# Fitting a minibinder to MsrA

A protein surface that mixes hydrocarbon side chains, charged groups and exposed backbone poses a chemical problem: a partner must cover the oily parts while compensating polar groups for the water they lose. This site on bacterial peptide methionine sulfoxide reductase MsrA presents such a mixture, spread over helices and loops.

The target sequence: MPFGVLSLYAPRDNGGMTDATQTPTSEIPSPAASGPQQAILAGGCFWCTEAVMQMVRGVTKIESGYIGGDTPHPDYRSVCSGETGHAEAVRVTFDPQVVSYKDLLGLFFATHDPTSLNRQGADAGTQYRSAVFPQTPEQERQTREVMADLDAQDVFGKPIVTSIEPATEFHVAEDYHQNYYADNSRQPYCVAVIAPKVAKLRKHYAEKLNA

The starting minibinder, 71 residues long: QGPFTYERLFAAVRDMRREMRANGFSEEESSEVLLALMAATASAYDDSPEAGSRALREIERRVAAAIEARR

The predicted pose of the binder on its target:
């Protein structure tokens, strides 16, 4: 399915007014009648990914953590060694009636470099790899479709190296890593890496408020 | 032109990369610009489709200006 599909037009205005969608169960499966869904995305430092995803309408919870490695009790120090096989990732809980999984993928691929193997900017190591951990067969299908479309269009100028990995146990990180950017915006990493991404986002908000 | 979508953003980035390539930008030079602008546009869309569309037009103008400056 090409990216020209109109499914993305509703999120901001919620023009669908979908409160009545419970009625489709009589003849057609309700496409979004289920409760919240989860997506697990690794796009480098999980503080960066958290900062980006927390701004999305329809995202109701974000948990920073570790996934995809072999150690049973990963913590920040052990994962930073690069020897556990775990990626830094976020688990995003979202309302599929407000934001679609494909919308989250769009934001994910628009906001990090998916072409550098085991690296995101200055952060080098397998813990910083670009990876998606599909939670359902449909998420896997959509992830493969989006990646194939982006490659076919040569959006990034190089092949996407994002791995699609099994949905294994997600290990929620230490409490101080949650909401890190909001709590630690003056720290050097926040200033040098996270703040530029957030500043571009916040500049747009400020312009709207001043209008 | 239509309302902003991620598909429209990625198609525009595809077209801008092709044009930058034709005007002597390396893939690395182009990626430096386009990745930053892609992120800014995606965040503007979070506010409204209109904001996303304005941000995309601004990126297109900035890329056109960078190409002209190279000539």
């Amino acid at each position: 399915m090409p990216f020209g599909v109109l499914s993305l037009y509703a999120p901001r205005d919620n023009g669908g007014m979908t409160d009545a969608t419970q009625t489709p169960t009589s003849e057609i499966p309700s496409p979004a009648a289920s409760g919240p869904q989860q997506a697990i995305l690794a796009g480098g430092c999980f503080w960066c990914t958290e900062a980006v995803m927390q701004m999305v309408r329809g995202v109701t919870k974000i948990e920073s953590g570790y996934i995809g490695g072999d150690t049973p009790h990963p913590d920040y120090r052990s994962v930073c060694s690069g020897e556990t096989g775990h990626a830094e990732a976020v688990r995003v809980t979202f309302d599929p009636q407000v934001v679609s999984y494909k919308d989250l993928l769009g934001l994910f691929f628009a906001t990090h470099d998916p072409t550098s193997l085991n690296r995101q900017g200055a952060d080098a190591g397998t813990q910083y790899r670009s990876a998606v951990f599909p939670q359902t067969p449909e998420q896997e299908r959509q992830t493969r479709e989006v990646m194939a479309d982006l490659d076919a269009q040569d959006v990034f100028g190089k092949p996407i190296v994002t791995s699609i990995e099994p949905a294994t146990e997600f290990h929620v990180a230490e409490d101080y890593h949650q909401n890190y950017y909001a709590d630690n915006s003056r720290q050097p990493y926040c200033v040098a890496v996270i703040a530029p991404k957030v500043a571009k986002l916040r500049k747009h908000y400020a312009e709207k408020l001043n209008a | 032109q239509g309302p902003f979508t991620y598909e429209r953003l990625f198609a525009a980035v595809r077209d801008m990369r092709r044009e930058m390539r034709a005007n002597g930008f390396s893939e690395e030079e182009s990626s430096e610009v386009l990745l930053a602008l892609m992120a800014a546009t995606a965040s503007a869309y979070d506010d409204s489709p209109e904001a996303g569309s304005r941000a995309l037009r601004e990126i297109e103008r900035r890329v056109a200006a960078a190409i002209e400056a190279r000539r």

Every structure and effect here comes from a computed model of the interface, not from measurement. Each candidate carries replacements in the binder and is compared with its parent, the current lead, which at first is the starting design.

## p.Thr5Ile + p.Arg14Asp

Would p.Thr5Ile + p.Arg14Asp make predicted binding worse or better? Far worse. In the binder's first helix, Arg14 hydrogen-bonds to target Gln153, while loop residue Thr5 has no regular partner. Aspartate is shorter and oppositely charged, so it may forfeit that bond, but the candidate cannot be placed reliably.

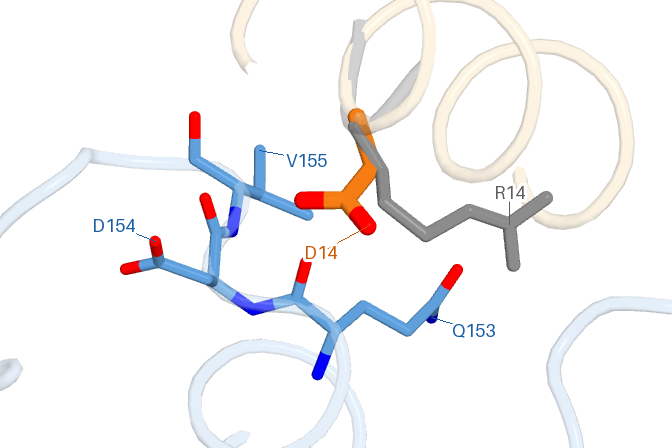
Overlaid on the lead's pose, p.Arg14Asp appears with the old side chain gray, the new one orange, and target Gln153, Asp154 and Val155 blue. Here and below, any dashes link polar atoms that lie close in one sampled model; the description keeps to bonds found in a majority of the models.

## p.Ala36Trp + p.Met38Thr

What does p.Ala36Trp + p.Met38Thr do to the modelled strength of the complex? It weakens it greatly, leaving no dependable pose. In the binder's second helix, Met38 rests against target Ala110, Val155 and Phe156, whereas Ala36 lacks a lasting contact. Short, polar threonine may cover that oily patch poorly, though tryptophan's bulk could also interfere.

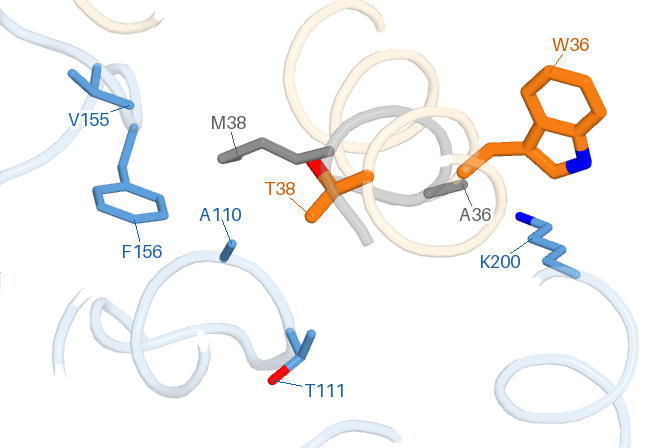
The pair p.Ala36Trp + p.Met38Thr is overlaid on the lead's pose near target Ala110, Val155 and Phe156.

## p.Ser43Ile + p.Asp47Glu

True or false: p.Ser43Ile + p.Asp47Glu weakens predicted binding? False, it strengthens it, and this candidate becomes the current lead. As the binder shifts, its position 43 moves from target Leu201 to Ile194, and its position 47 loses a hydrogen bond to target Tyr205. Hydrocarbon contact between the isoleucines may outweigh that loss, although neither replacement is tested alone.

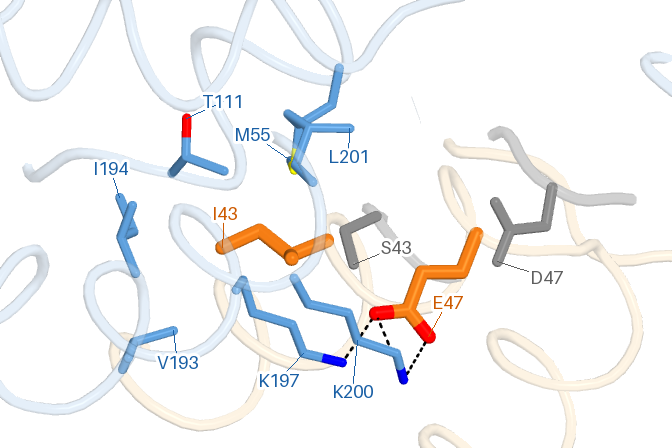
The pair p.Ser43Ile + p.Asp47Glu appears with target Met55, Ile194 and Leu201.

## p.Ala44Leu + p.Glu60Asp

Which word describes the predicted binding consequence of p.Ala44Leu + p.Glu60Asp? Decline, and a steep one. Neither Ala44 in the binder's second helix nor Glu60 in its third holds the target steadily, and the candidate's placement is uncertain. The contacts do not explain this result.

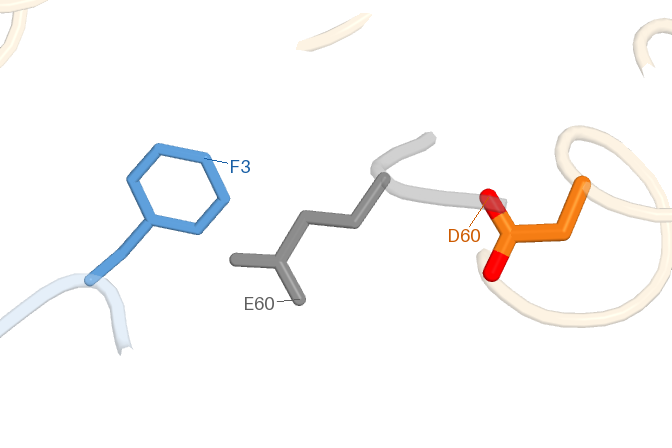
Overlaid on the lead's pose, p.Glu60Asp appears with target Phe3.

## p.Asp15Ile + p.Glu60Phe

Can you check whether p.Asp15Ile + p.Glu60Phe gives a better predicted binder than the current lead? It gives a much poorer one, with no trustworthy pose. Binder Asp15 and Glu60 lack regular target partners. Exchanging two charges for oily groups might disturb the binder itself, but that is conjecture.

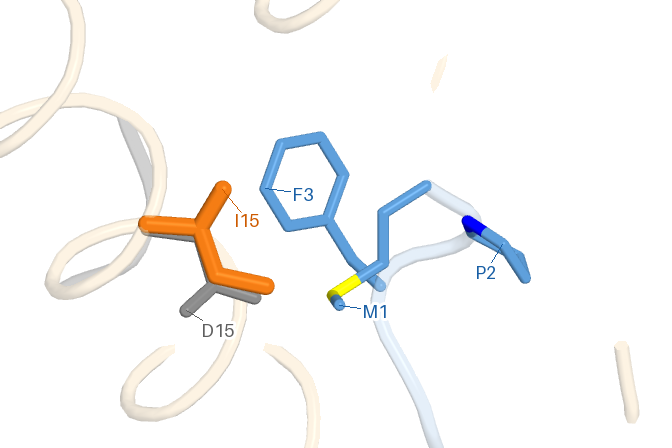
Overlaid on the lead's pose, p.Asp15Ile appears with target Met1, Pro2 and Phe3.

## p.Arg14Thr + p.Met16Val + p.Met38Ile

Would p.Arg14Thr + p.Met16Val + p.Met38Ile be expected to bind worse or better? Much worse, and its position is unresolved. Binder Met16 has no stable contact, but Arg14 bonds to target Gln153, and binder Met38 covers target Ala110 and Phe156. Threonine and isoleucine branch close to the backbone and may lack the reach of the flexible originals.

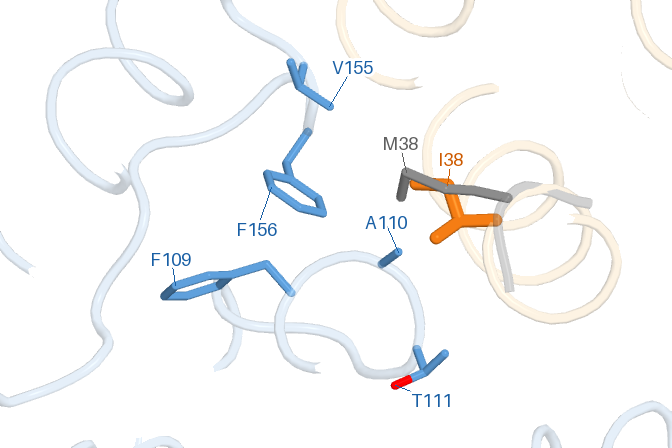
Overlaid on the lead's pose, p.Met38Ile appears with target Ala110, Val155 and Phe156.

## p.Glu7Pro + p.Glu47Arg

True or false: p.Glu7Pro + p.Glu47Arg weakens modelled binding? True, by a wide margin. Neither binder glutamate engages the target consistently. In the shifted pose, binder Pro7 also lacks a partner, and Arg47 only grazes target Met55. Proline may distort the first helix, or the charge reversal may be unfavorable; the contacts cannot decide.

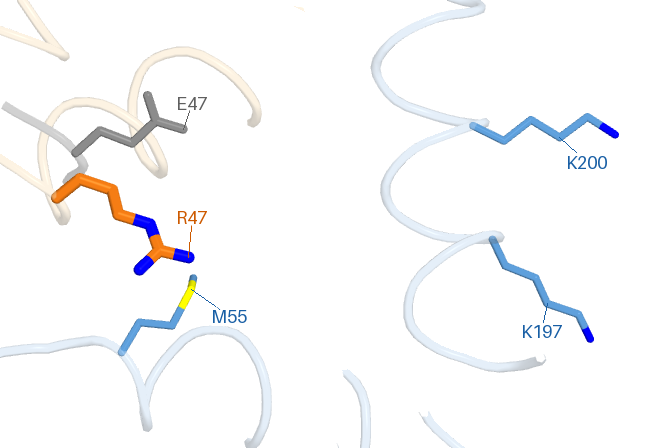
Here p.Glu47Arg appears with target Met55, Lys197 and Lys200.

## p.Glu7Phe + p.Ala44Met + p.Glu47Ser

What does p.Glu7Phe + p.Ala44Met + p.Glu47Ser mean for predicted binding? Decline, a large one. None of these binder positions keeps a target contact in the current lead, and the candidate has no reliable arrangement, so the cause remains open.

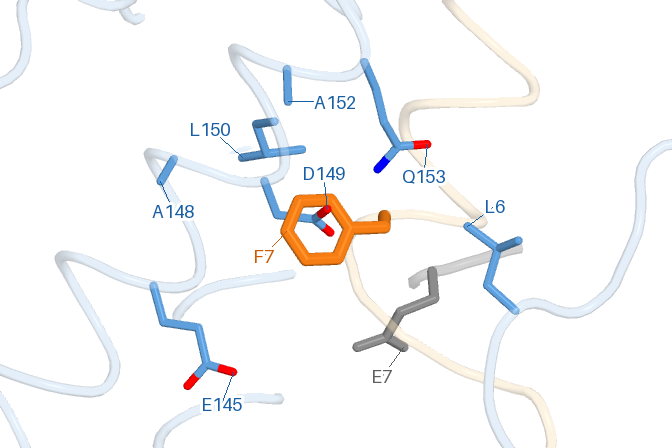
Overlaid on the lead's pose, p.Glu7Phe appears with target Asp149, Leu150 and Gln153.

## p.Arg21Lys + p.Ala39Ile

Does p.Arg21Lys + p.Ala39Ile beat the current lead in predicted binding? No, it is far poorer. Binder Arg21 forms a salt bridge with target Asp154, which lysine loses despite keeping the charge. Binder Ile39 retains alanine's backbone hydrogen bond to target Ala110 and its contact with Thr111. The pose shifts, moving binder Tyr6 from target Asp103 to Ala110. Arginine's longer, forked tip may matter, as may the added bulk of isoleucine.

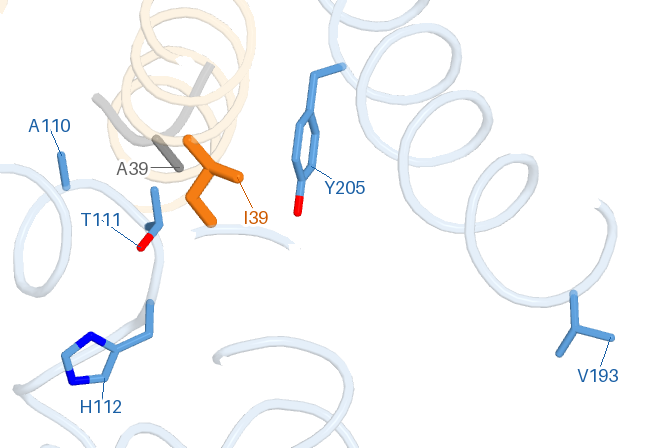
Here p.Ala39Ile appears with target Ala110, Thr111 and His112.

## p.Glu7Ile + p.Met38Phe + p.Asp46Trp

Would p.Glu7Ile + p.Met38Phe + p.Asp46Trp make computed binding worse or better? Far worse. Binder Glu7 has no settled partner, but Met38 meets target Ala110 and Phe156, and binder Asp46 meets target Met55 and Val56. Rigid aromatic rings may crowd these spots, though no credible pose is available to check.

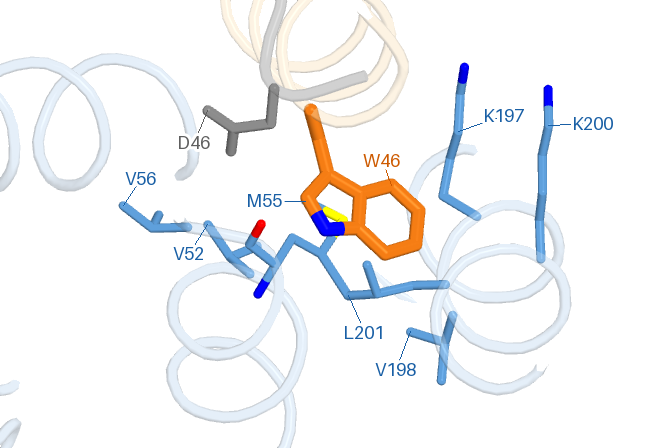
Overlaid on the lead's pose, p.Asp46Trp appears with target Val52, Met55 and Val56.

## p.Glu7Trp + p.Ala12Tyr + p.Asp46Glu

What does p.Glu7Trp + p.Ala12Tyr + p.Asp46Glu do to the complex's predicted strength? It strengthens it, and all three replacements carry forward. Binder Trp7 lies against target Lys102 and Val146, contacts that glutamate lacked. Binder Glu46 keeps target Met55 and exchanges Val56 for Leu107, while binder position 12 stays unengaged. The pose adjusts, with binder Tyr6 trading target Asp103 for Ala110. Tryptophan's broad ring and glutamate's extra carbon plausibly cover more hydrocarbon, but their contributions cannot be separated.

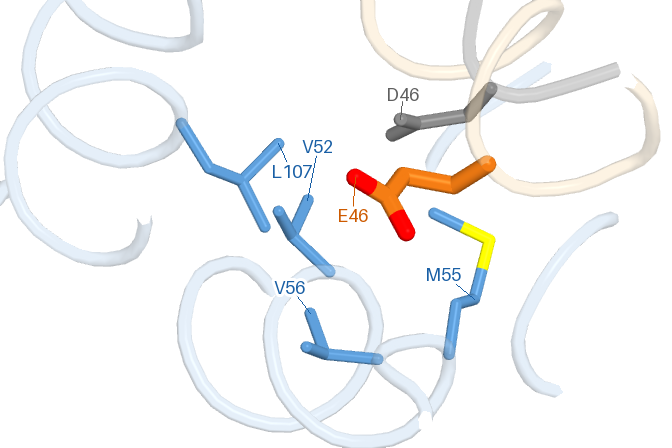
Here p.Asp46Glu appears with target Met55, Val56 and Leu107.

## p.Phe10Leu + p.Glu27Thr

True or false: p.Phe10Leu + p.Glu27Thr lowers predicted affinity? True, sharply, and the placement becomes uncertain. Phe10 in the binder's first helix spans target Gly106, Phe109, Ala110, Leu150 and Val155, whereas binder Glu27 merely brushes target Gly157. Leucine remains oily but may be too small to bridge this patch.

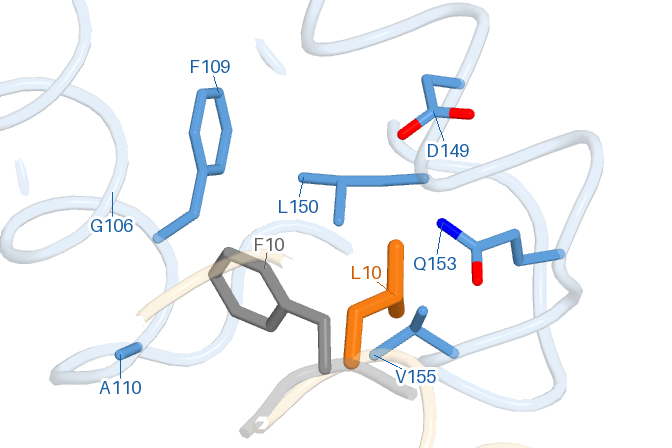
Overlaid on the lead's pose, p.Phe10Leu appears with target Phe109, Leu150 and Val155.

## p.Phe10Ala + p.Glu47Arg

Which word sums up the modelled effect of p.Phe10Ala + p.Glu47Arg on binding? Decline, a severe one, with no convincing pose. Alanine removes the binder's Phe10 ring, probably leaving its patch uncovered. Binder Glu47 has no regular partner, yet arginine there also appears in an earlier losing candidate, so the ring cannot take all the blame.

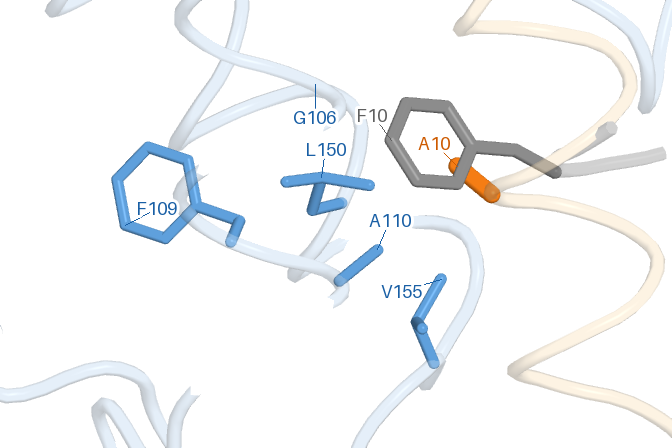
Here p.Phe10Ala appears with target Gly106, Phe109, Ala110, Leu150 and Val155.

## p.Phe25Val + p.Ala66Leu

Would you judge p.Phe25Val + p.Ala66Leu a better predicted binder than the current lead? The two are on par, and the lead stays. Binder loop position 25 is unengaged before and after. The pose moves, and position 66 in the third helix loses contact with target Leu209, suggesting that this contact contributes little.

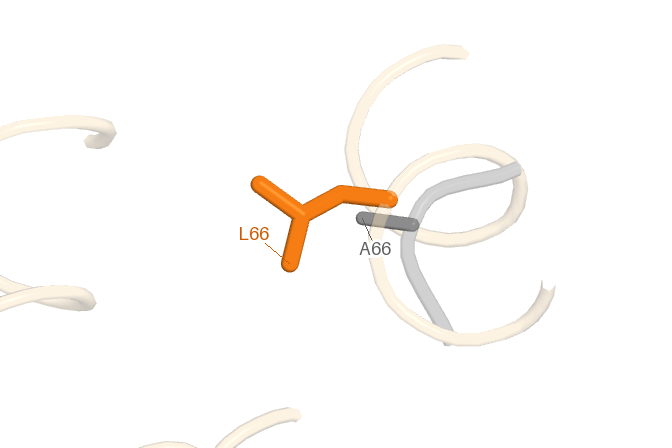
Here p.Ala66Leu appears with the old binder overlaid on the new pose and no target residue close enough to draw.

## p.Glu32Ile + p.Ala39Val + p.Glu46Tyr

Would p.Glu32Ile + p.Ala39Val + p.Glu46Tyr leave predicted binding worse or better? Much worse, without a dependable pose. Binder Glu32 only skims target Lys208, but binder Ala39 bonds backbone to backbone with target Ala110, and binder Glu46 touches target Met55 and Leu107. Closely approaching backbones may leave little room for valine, echoing the isoleucine candidate, though tyrosine could also fit poorly.

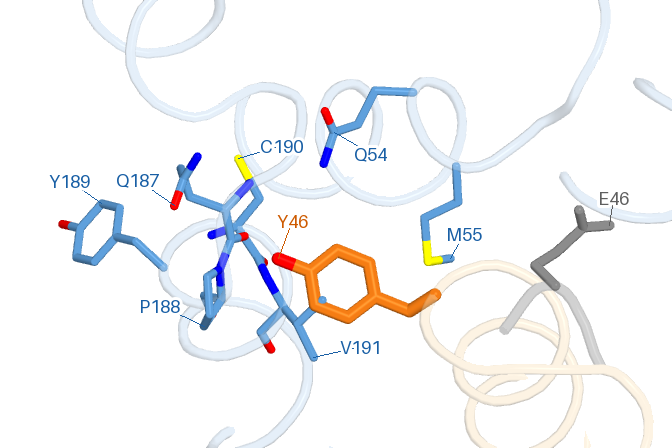
Overlaid on the lead's pose, p.Glu46Tyr appears with target Gln54, Met55 and Tyr189.

## p.Arg17Glu + p.Glu27Val + p.Ala42Gly

What does p.Arg17Glu + p.Glu27Val + p.Ala42Gly do to the complex's computed strength? It weakens it greatly, leaving the arrangement unclear. Binder Arg17 hydrogen-bonds to the backbone of target Val155 and Phe156, and glutamate cannot donate such bonds. Binder Glu27 lightly touches target Gly157, as binder Ala42 does target Leu107, Ala110 and Thr111. Losing arginine is a likely cost, though glycine may also loosen the second helix.

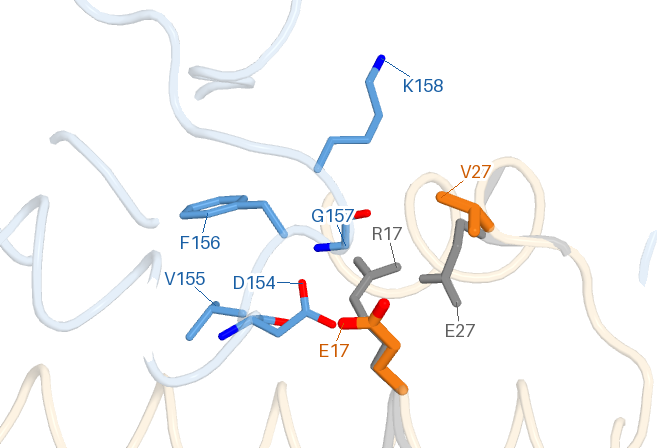
The pair p.Arg17Glu + p.Glu27Val is overlaid on the lead's pose near target Val155, Phe156 and Gly157.

## p.Glu27Gln + p.Glu46Val

True or false: p.Glu27Gln + p.Glu46Val weakens predicted binding? True. Binder Gln27 gains a hydrogen bond to the backbone of target Gly157, and binder Val46 adds target Val56 to Met55 and Leu107. However, the pose shifts, binder Tyr6 leaves target Ala110, and binder Arg21 loses its salt bridge to target Asp154. These losses may outweigh the local gains.

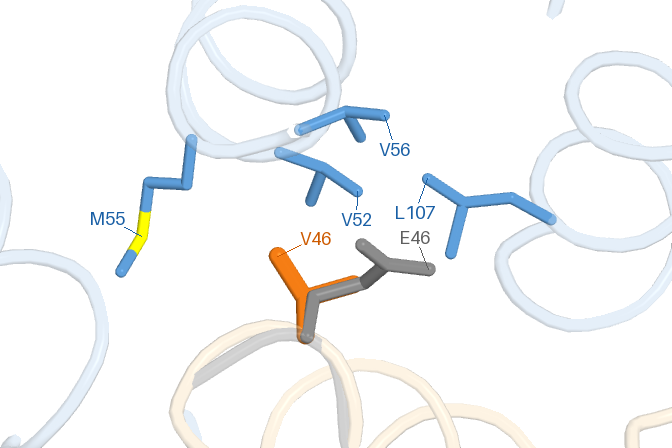
With the old binder overlaid on the new pose, p.Glu46Val appears beside target Met55, Val56 and Leu107.

## p.Glu27Asn + p.Ala40Glu

What does p.Glu27Asn + p.Ala40Glu bring to predicted binding? Improvement, making this the current lead. Binder Asn27 turns a glancing contact into a hydrogen bond with the backbone of target Gly157. Binder position 40 stays marginal, brushing target Val193 instead of Val198 and Arg202.

In the shifted pose, binder Arg17 adds a bond to the backbone of target Asp154, and binder Met38 regains target Val155. Binder Phe10 and Leu35 give up target Phe109 and Asp113, respectively. A neutral amide may suit this target loop, but the glutamine candidate also bonds to Gly157 and loses, so that bond alone guarantees nothing.

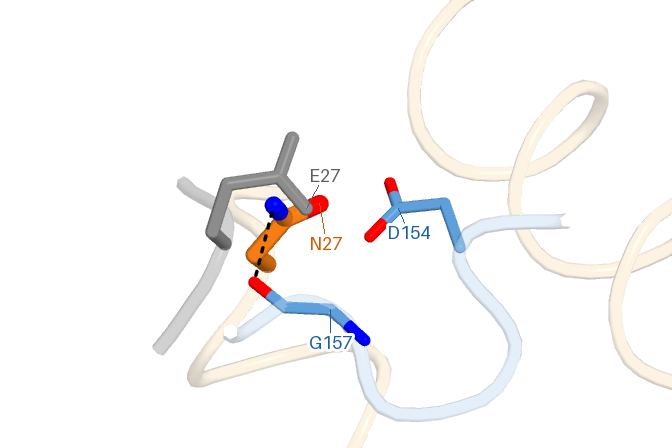
Here p.Glu27Asn appears with target Asp154 and Gly157.

## The resulting design

The best design overall carries p.Glu7Trp + p.Ala12Tyr + p.Glu27Asn + p.Ala40Glu + p.Ser43Ile + p.Asp46Glu + p.Asp47Glu. Its interface is modelled with confidence, and its predicted binding is far better than that of the start.

Its sequence: QGPFTYWRLFAYVRDMRREMRANGFSNEESSEVLLALMAETAIAYEESPEAGSRALREIERRVAAAIEARR

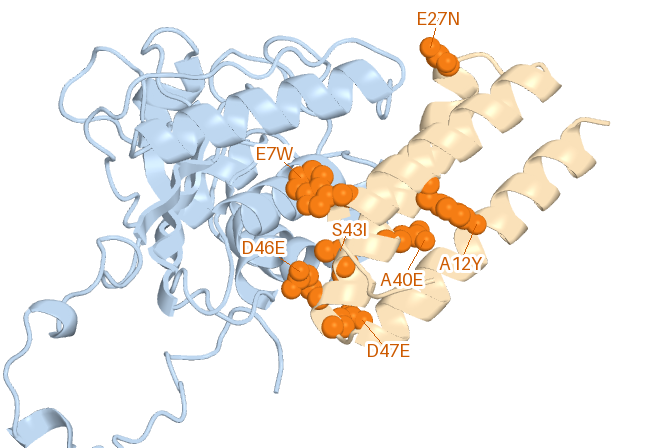
The whole complex shows the target in pale blue and the binder in pale orange, with side chains that differ from the start as orange spheres.

## What MsrA wants from a binder

The predictions favor an oily center, with the binder's aromatic Phe10 and flexible Met38 over target Ala110 and Val155, flanked by binder Tyr6, Val13 and Leu35. The favored combinations extend this cover with binder Trp7 against target Lys102 and Val146, binder Ile43 against target Val52, Met55, Val193 and Ile194, and binder Glu46 against target Met55 and Leu107.

Along the target stretch from Gln153 to Gly157, they favor hydrogen-bond donors: long arginines at binder positions 14, 17 and 21, the last pairing with target Asp154, and the binder's small, polar Asn27 and Ser31.

They disfavor candidates that replace those arginines, shrink binder Phe10, exchange Met38, enlarge Ala39 or put an aromatic ring at position 46. Because every candidate combines replacements, each of these preferences remains an inference.